The target is a DUF2087 domain-containing protein from Lactobacillus.

Target sequence: MRYIDADGVVKVWPGKAKNRLLILKYLATKFEPTKKYSEQEVNLTLMHFVSDYVTRRRDLIENHFLNRTDDGRIYWLNEANRVKD

Starting nanobody, numbered sequentially rather than by an antibody scheme: QLQLVESGGGLVQPGGSLRLSCEASGFTVSTSSMGWYRQAPGKQRELVAFISFLGNTEYADSVKGRFTISRDNAKNTVYLQMNSLRPEDTAIYYCAKAEFGEYGPAVGFLSYWGKGTPVTVSS

Predicted starting complex, target first:
């Protein structure tokens, strides 16, 4: 994928929604199934793969790759939208 | 051999400042993800500040706006600038190098640790 370099880092945020979803799907693969994360742990996971990780964290919630509590204390992978093996 | 040596701790009054240093050997700081952690007596070790190899930084909520993590690649050193210190910041401060597993930094995250440098904030 041209948006992701050899180190697995997202270099480009594409213009088309279809391509953005592919990147979010990729980022979702970095979260362990069934594990509960604090917001800081989500940030620590994402900051290795993308520079604008706060924005991408919101995108993952808004596109239903991650779930969170209303107070933002707990995040977890949404199994309905995770990448298939 | 990988080695991390912390320094710069000490006794300081509330409102004071300290700069901690973590000199690394056996690996390159500029291509590594590094963090500062602290442990007060009777408490679990907690994250203070983290810098990824991409240059992204994260801070514990309790230190945001007061502490700054940085690195000097020429000296192979990571710094923690601690301003507006409070008695609650009293702890042993540890430098750590992150390692990453299949699911990002959670697995093997803190594989290499220094010996720690004590910081006491007291009148």
């Amino acid at each position: 994928m041209r948006y992701i370099d050899a180190d697995g880092v997202v270099k480009v945020w594409p213009g088309k929604a279809k391509n953005r979803l592919l990147i979010l799907k990729y980022l979702a693969t970095k979260f362990e199934p069934t594990k509960k994360y604090s917001e800081q742990e989500v940030n620590l996971t994402l900051m290795h793969f993308v520079s604008d990780y706060v924005t991408r964290r919101r995108d993952l919630i808004e596109n239903h790759f991650l779930n969170r509590t209303d107070d933002g204390r707990i995040y977890w992978l949404n199994e309905a939208n995770r990448v298939k093996d | 051999q990988l080695q991390l040596v912390e320094s710069g701790g000490g006794l300081v009054q509330p409102g004071g400042s300290l700069r901690l240093s973590c000199e690394a050997s056996g690996f390159t700081v500029s291509t590594s993800s590094m963090g500062w952690y602290r442990q007060a007596p009777g408490k679990q070790r907690e994250l203070v500040a983290f810098i990824s190899f991409l240059g992204n930084t994260e801070y514990a909520d309790s230190v945001k706006g007061r502490f700054t993590i940085s690195r000097d690649n020429a000296k192979n050193t990571v710094y923690l600038q601690m301003n507006s210190l409070r008695p609650e910041d009293t702890a042993i401060y540890y430098c750590a190098k992150a390692e990453f597993g299949e699911y990002g930094p959670a697995v093997g995250f803190l594989s290499y640790w220094g010996k720690g440098t004590p910081v006491t904030v007291s009148s």

All structures and outcomes here are computed predictions, plausible but untested by experiment.

In the first trial, introducing L54E and P105D into the binder lowers its predicted affinity. In the starting design, Leu54 of CDR2 rests on target Val9, and Pro105 of CDR3 on target Thr45. The variant has no reliably modelled binding mode, so its contacts are unknown. Placing carboxylates at two packing sites is probably costly, but I cannot divide the blame, and the starting design remains the incumbent.

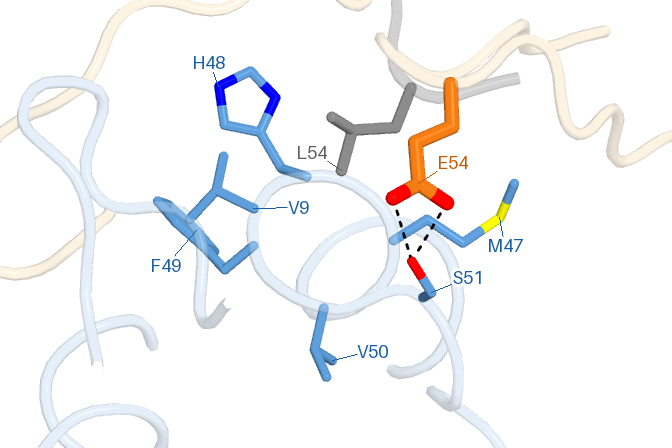
L54E is shown near target Val9 and Met47 through Ser51, with the old side chain gray, the new one orange and the target residues blue. In every panel, a dashed line is a polar contact in that particular model; some don't hold up in repeat predictions, and the text doesn't count them.

The F100I variant, changed in CDR3, is predicted to bind more tightly than the incumbent. Both phenylalanine and isoleucine lie against His48 on a target helix, but with isoleucine, binder Leu54 and Pro105 reach that histidine too. The smaller side chain may let both loops settle closer around it. F100I is carried forward.

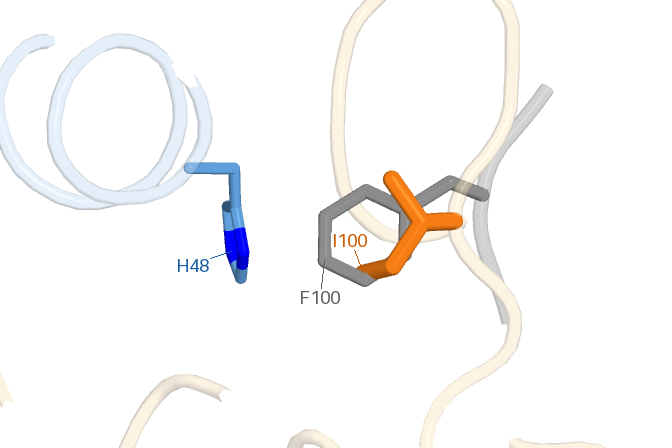
F100I is shown beside target His48.

Adding F53N and T57I, both in CDR2, should make binding tighter. Binder Phe53 leans on target Val9 and His48, whereas Asn53 hydrogen-bonds to His48. Binder residue 57 bonds to target Tyr53 through its backbone, with either side chain. Nearby, binder Leu54 picks up target Val50, and binder Asn56 picks up target Ser51. The new hydrogen bond is an attractive explanation, though the mutations are not tested separately. Both are kept.

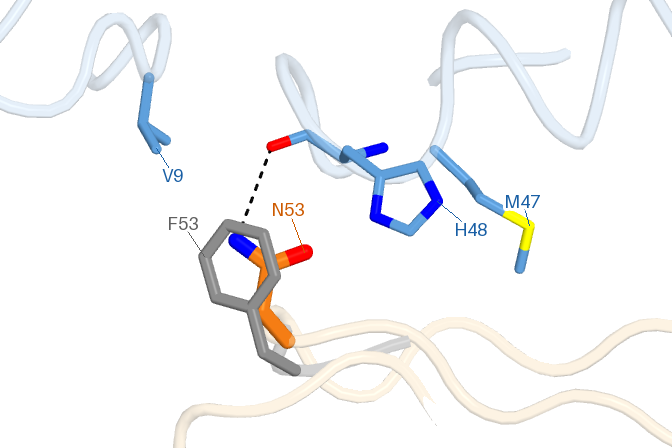
F53N is shown with target Val9, Met47 and His48.

If we introduce P105L in CDR3, we can expect tighter binding. The leucine touches target His48, as the proline does in the incumbent. Elsewhere, binder Glu58 gains a hydrogen bond to target Gln40, while binder Ile57 loses its backbone bond to target Tyr53. That exchange does not obviously explain the gain, which may come from a larger nonpolar side chain or a freer backbone. P105L joins the incumbent.

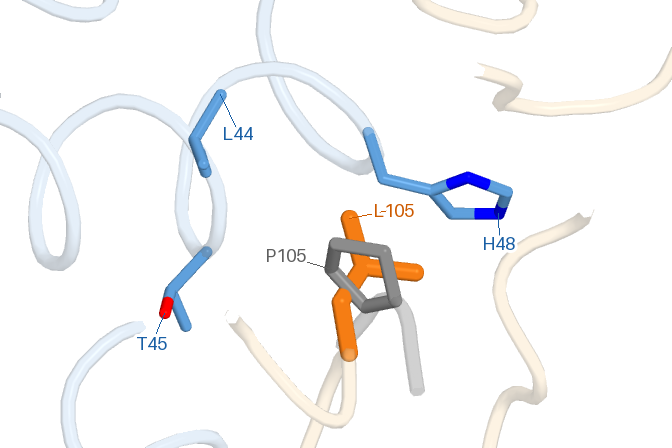
P105L is shown with target Leu44, Thr45 and His48.

Bearing I57M in CDR2 and V107N in CDR3, the binder is predicted to bind with about the same strength. Methionine, like isoleucine, only grazes target Met47 and Tyr53. Binder Val107 has no lasting partner, and its replacement merely brushes target Lys35. Although binder Leu105 gains contact with target Leu44, both mutated side chains seem too peripheral to matter much. Neither change is kept.

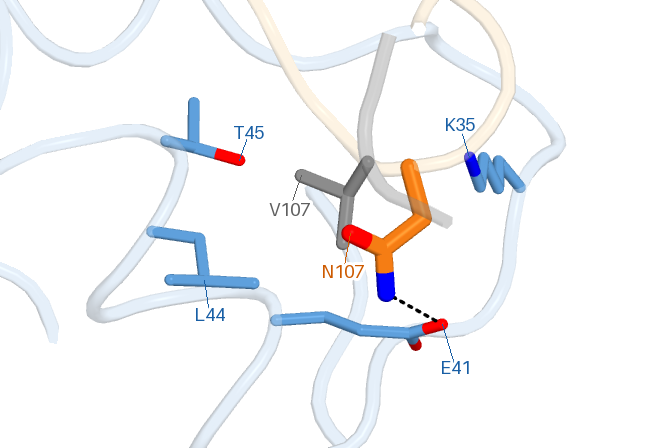
V107N is shown with target Lys35, Glu41, Leu44 and Thr45.

Introducing L54I in CDR2 and A106G in CDR3 raises the predicted affinity. Isoleucine keeps leucine's partners, target Val9 and Val50, and the glycine just reaches target Glu32, where alanine makes no stable contact. Around them, binder Phe50 and Ser52 gain target His48, and framework Leu47 gains target Leu44. In exchange, binder Glu58 lets go of target Gln40 and Leu44, and binder Leu105 leaves the histidine. The benefit may lie in this repacking along the helix, which I cannot assign to either mutation. Both are carried forward.

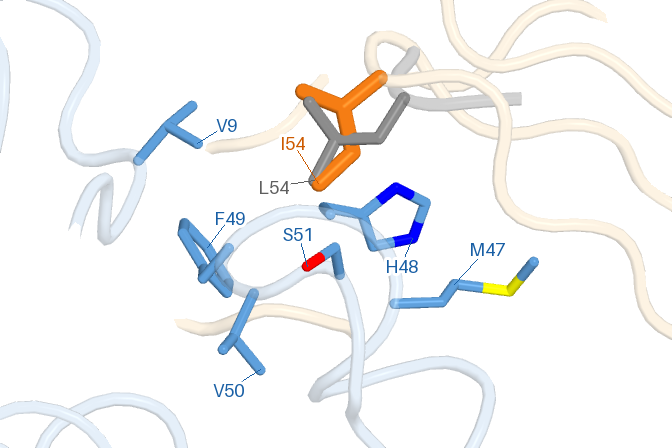
L54I is shown near target Val9 and Met47 through Ser51.

The N56W variant is predicted to bind far less tightly than the incumbent. Asn56 of CDR2 hydrogen-bonds to the target backbone at Met47 and Val50 while nestling against target Met47, Ser51 and Tyr53. The tryptophan variant cannot be placed with confidence. An indole is presumably too large for this niche and cannot reproduce the amide's bonds, so Asn56 stays.

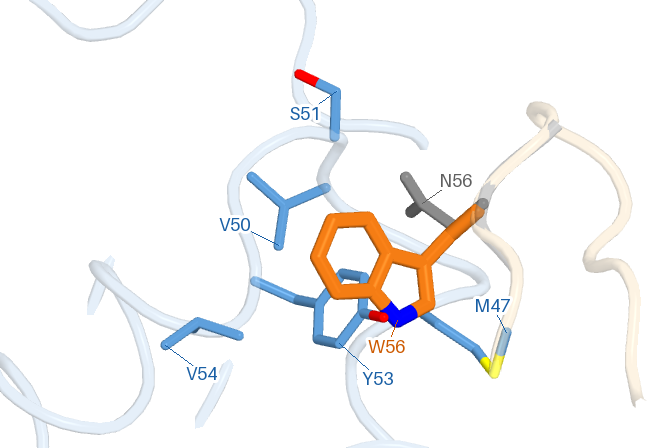
N56W, laid onto the earlier design's pose, is shown with target Met47, Val50, Ser51, Tyr53 and Val54.

Adding I57W and L105H should make binding much weaker. Binder Trp57 retains the backbone bond to target Tyr53, which is present again in the incumbent. Binder Leu105 by now sits against target Tyr37, Glu41 and Leu44, whereas histidine finds no steady partner. The backbone bond from binder Gly104 to target Lys30 also goes, and binder Ser52 and Phe109 lose target His48. I suspect that CDR3 loses a nonpolar anchor, though the tryptophan may contribute. The pair is dropped.

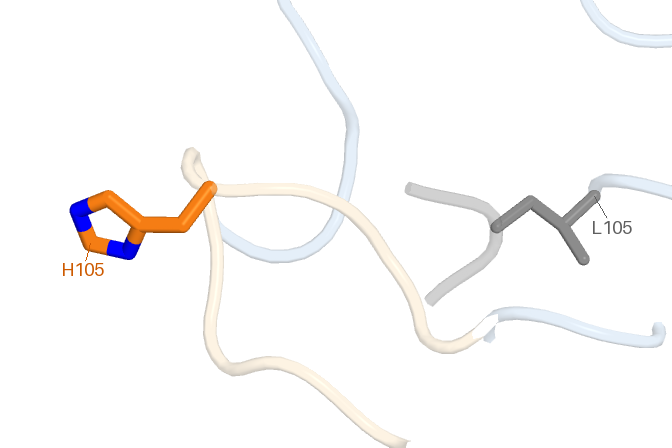
L105H is shown with the old binder laid onto the new pose and no target residue near enough to draw.

If we introduce G104S and L105F in CDR3, we can expect looser binding. Serine preserves glycine's backbone bond to target Lys30, but phenylalanine lies on target His48 instead of the Tyr37, Glu41 and Leu44 patch. Binder Glu58 regains target Gln40 and Leu44, while binder Asn56, Tyr103 and Phe109 lose target Ser51, Lys30 and His48, respectively. The ring may fit leucine's site poorly, although serine could share the blame. The incumbent stands.

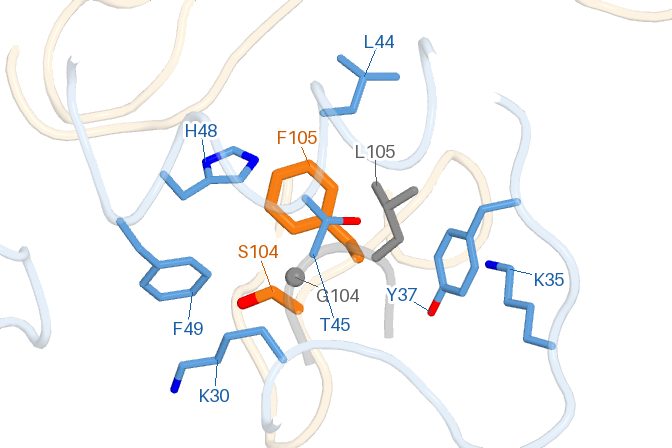
L105F and G104S are shown with target residues including Lys30, Tyr37, Leu44 and His48.

Bearing E102K and L110M in CDR3, the binder is predicted to bind far less strongly. Binder Glu102 only skims target Thr29 and Lys30, whereas lysine forms a salt bridge with target Asp85. Neither side chain at binder position 110 holds a target contact. Meanwhile, binder Leu105 trades target Tyr37 and Glu41 for His48, and binder Ser52 loses that histidine. The salt bridge apparently fails to pay for the disturbed packing, and both mutations are discarded.

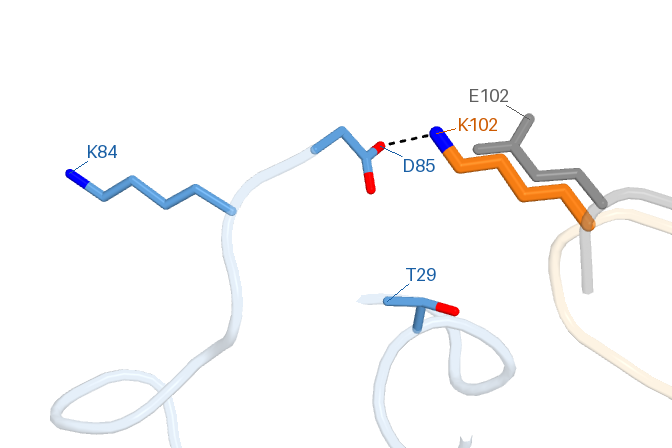
E102K is shown with target Thr29, Lys84 and Asp85.

Introducing E102K alone leaves the predicted affinity essentially unchanged. Here the lysine skims target Thr29 and Lys30 just as glutamate does, with no salt bridge. Charge at this edge seems to matter little, which points to L110M, or the combination, as the source of the previous loss. The incumbent keeps Glu102.

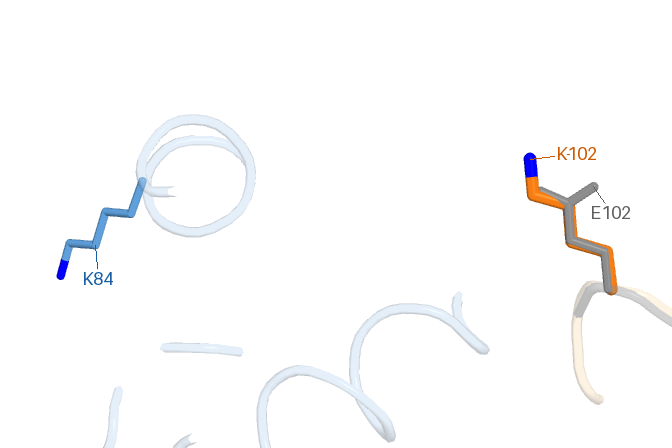
E102K is shown near target Lys84.

The G106V variant is predicted to bind less tightly than the incumbent. Glycine's light touch on target Glu32 disappears, and valine makes no lasting contact in return. Binder Phe50 and Ser52 also lose target His48, and binder Ile100 loses target Phe49. A branched residue may restrict the CDR3 backbone in a way that unsettles packing farther off. Gly106 stays.

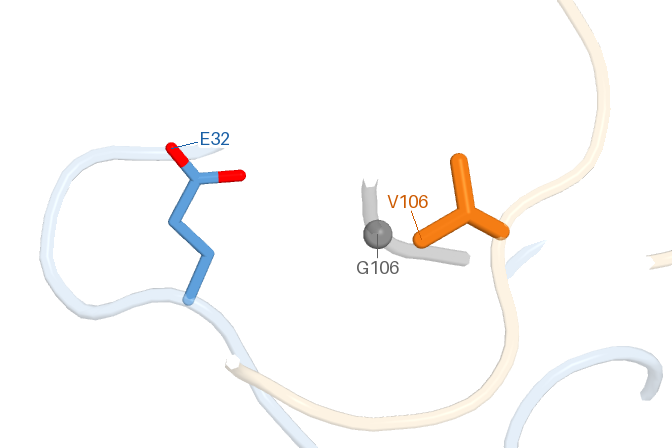
G106V is shown beside target Glu32.

Adding E58Q in CDR2 and G104E in CDR3 should make binding much weaker. Binder Glu58 hydrogen-bonds to target Asn43 and Tyr53 and lies against both, as well as Met47; glutamine keeps only the methionine contact. Binder Glu104 loses glycine's backbone bond to target Lys30 and scarcely reaches target Glu32. Binder Ser52, Tyr103 and Leu105 shed contacts too. With hydrogen bonds lost in both loops, either mutation could be responsible, and neither is kept.

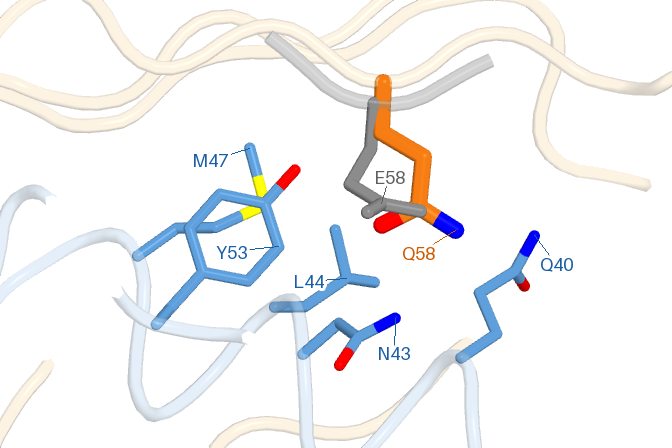
E58Q is shown with target Gln40, Asn43, Leu44, Met47 and Tyr53.

If we introduce I54H, we can expect far looser binding. The histidine keeps target Val9, exchanges target Val50 for His48, and hydrogen-bonds to the target backbone at Met47 and His48. However, binder Ser52 and Asn53 lose their own bonds to those same residues, and Asn53 no longer rests on target His48. The new ring appears to displace its neighbours' interactions while giving up a nonpolar contact. Ile54 is retained.

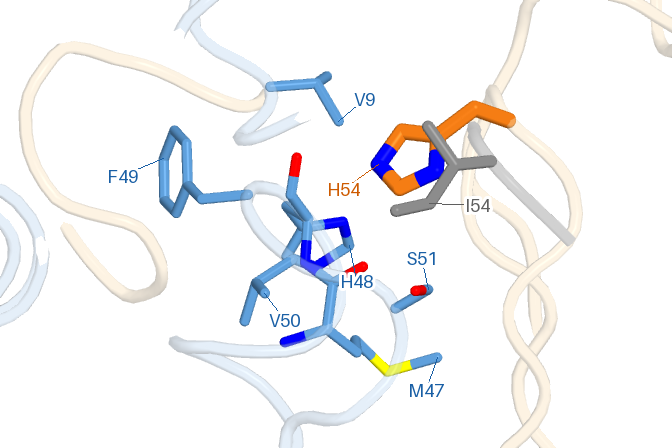
I54H is shown near target Val9 and Met47 through Ser51.

Bearing S52V in CDR2, the binder is predicted to bind less strongly. Valine still touches target Met47 and His48, but has no hydroxyl to bond to the Met47 backbone. Binder Asn53 also loses its hold on target His48, and binder Tyr103 loses target Pro33. The small polar serine probably both secures the loop and leaves its neighbour room to bond, and it stays.

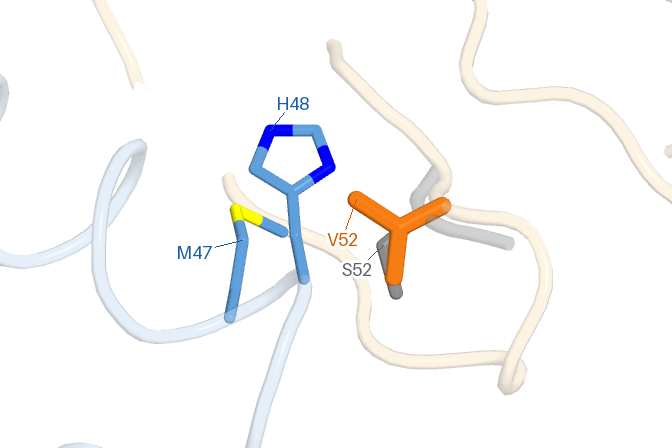
S52V is shown with target Met47 and His48.

Introducing E58N sharply lowers the predicted affinity. Like glutamine earlier, asparagine retains contact with target Met47 but loses the hydrogen bonds and packing with target Asn43 and Tyr53. This time the mutation stands alone. Since neither the longer nor the shorter amide makes those bonds, I infer that the carboxylate itself matters, perhaps along with its reach. The incumbent keeps Glu58.

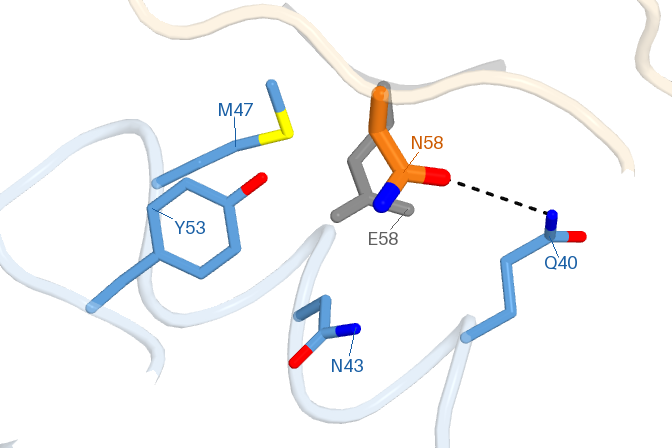
E58N is shown with target Gln40, Asn43, Met47 and Tyr53.

The variant with N53H and I54M in CDR2 is predicted to bind less tightly than the incumbent. Histidine reproduces asparagine's contact with target His48, including the bond to its backbone. Methionine keeps target Val9 and Val50 and spreads onto His48, Phe49 and Ser51. These contacts do not explain the loss, though ordering a flexible methionine could carry a cost. Neither mutation is adopted.

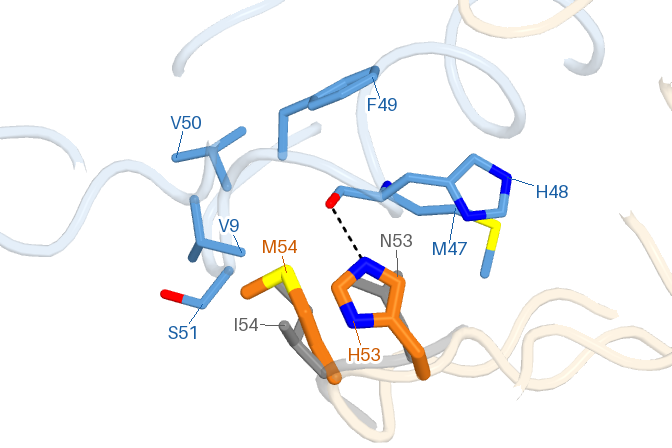
I54M and N53H are shown near target Val9 and Met47 through Ser51.

Adding I100V and L105I in CDR3 should make little difference to binding. Binder Val100 still meets target His48 and Phe49, and binder Ile105 holds target Tyr37, Glu41 and Leu44 while adding Thr45. The backbone bond between binder Gly104 and target Lys30 is lost. These similar aliphatic side chains may be interchangeable, or small gains and losses may cancel. The incumbent is unchanged.

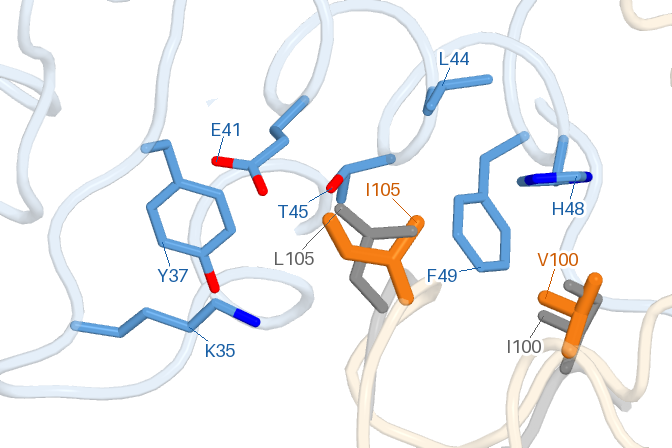
L105I and I100V are shown with target residues including Tyr37, Glu41, Leu44, Thr45, His48 and Phe49.

If we introduce I54V, we can expect looser binding. Binder Ile54 spans target Val9 and Val50, whereas valine, one carbon smaller, reaches only Val9. Both side chains branch at the same point, so the lost reach is the likely cause. Ile54 stays.

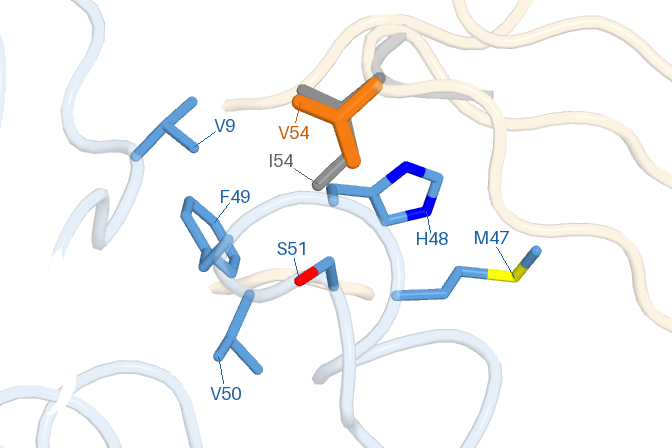
I54V is shown near target Val9 and Met47 through Ser51.

The best design overall carries F53N, L54I, T57I, F100I, P105L and A106G. It is predicted to bind far better than the starting nanobody, through a confidently modelled interface.

Final sequence: QLQLVESGGGLVQPGGSLRLSCEASGFTVSTSSMGWYRQAPGKQRELVAFISNIGNIEYADSVKGRFTISRDNAKNTVYLQMNSLRPEDTAIYYCAKAEIGEYGLGVGFLSYWGKGTPVTVSS

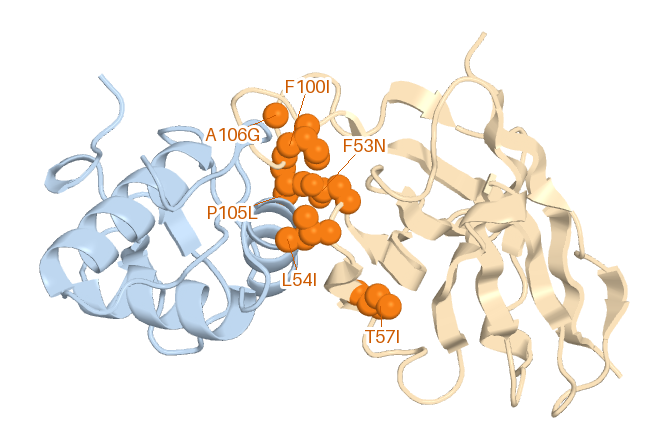
The whole final complex is shown with the target pale blue, the binder pale orange and the side chains that differ from the start as orange spheres.

The predictions favor a binder that grips the target's helical stretch from Gln40 to Phe49, with His48 at the centre of the interface. That histidine takes a hydrogen bond from Ser33 of CDR1 and is surrounded by binder Phe50, Ser52, Asn53, Ile100 and Phe109. In CDR2, the preference is for compact polar side chains that bond to the target backbone, as Ser52, Asn53 and Asn56 do, and for Glu58 to engage target Asn43 and Tyr53. Binder position 54 does best in these designs with isoleucine, a nonpolar side chain long enough to bridge target Val9 and Val50. Binder positions 57 and 59 contribute mainly through their backbones.

In CDR3, the predictions favor medium-sized aliphatic residues at position 100, against target His48 and Phe49, and at position 105, against target Tyr37, Glu41 and Leu44. Binder Tyr103 covers target Lys30 through Pro33, and the best design has glycine at both 104 and 106. The changes to avoid are bulky aromatics at binder position 56, amides at 58, valine at 52 or 106, and histidine or a shorter side chain at 54. Rings or a negative charge at 105 also look unfavorable, though they appear only alongside other mutations. Extra contacts alone do not ensure tighter predicted binding, particularly when they disturb the hydrogen bonds and packing around target His48.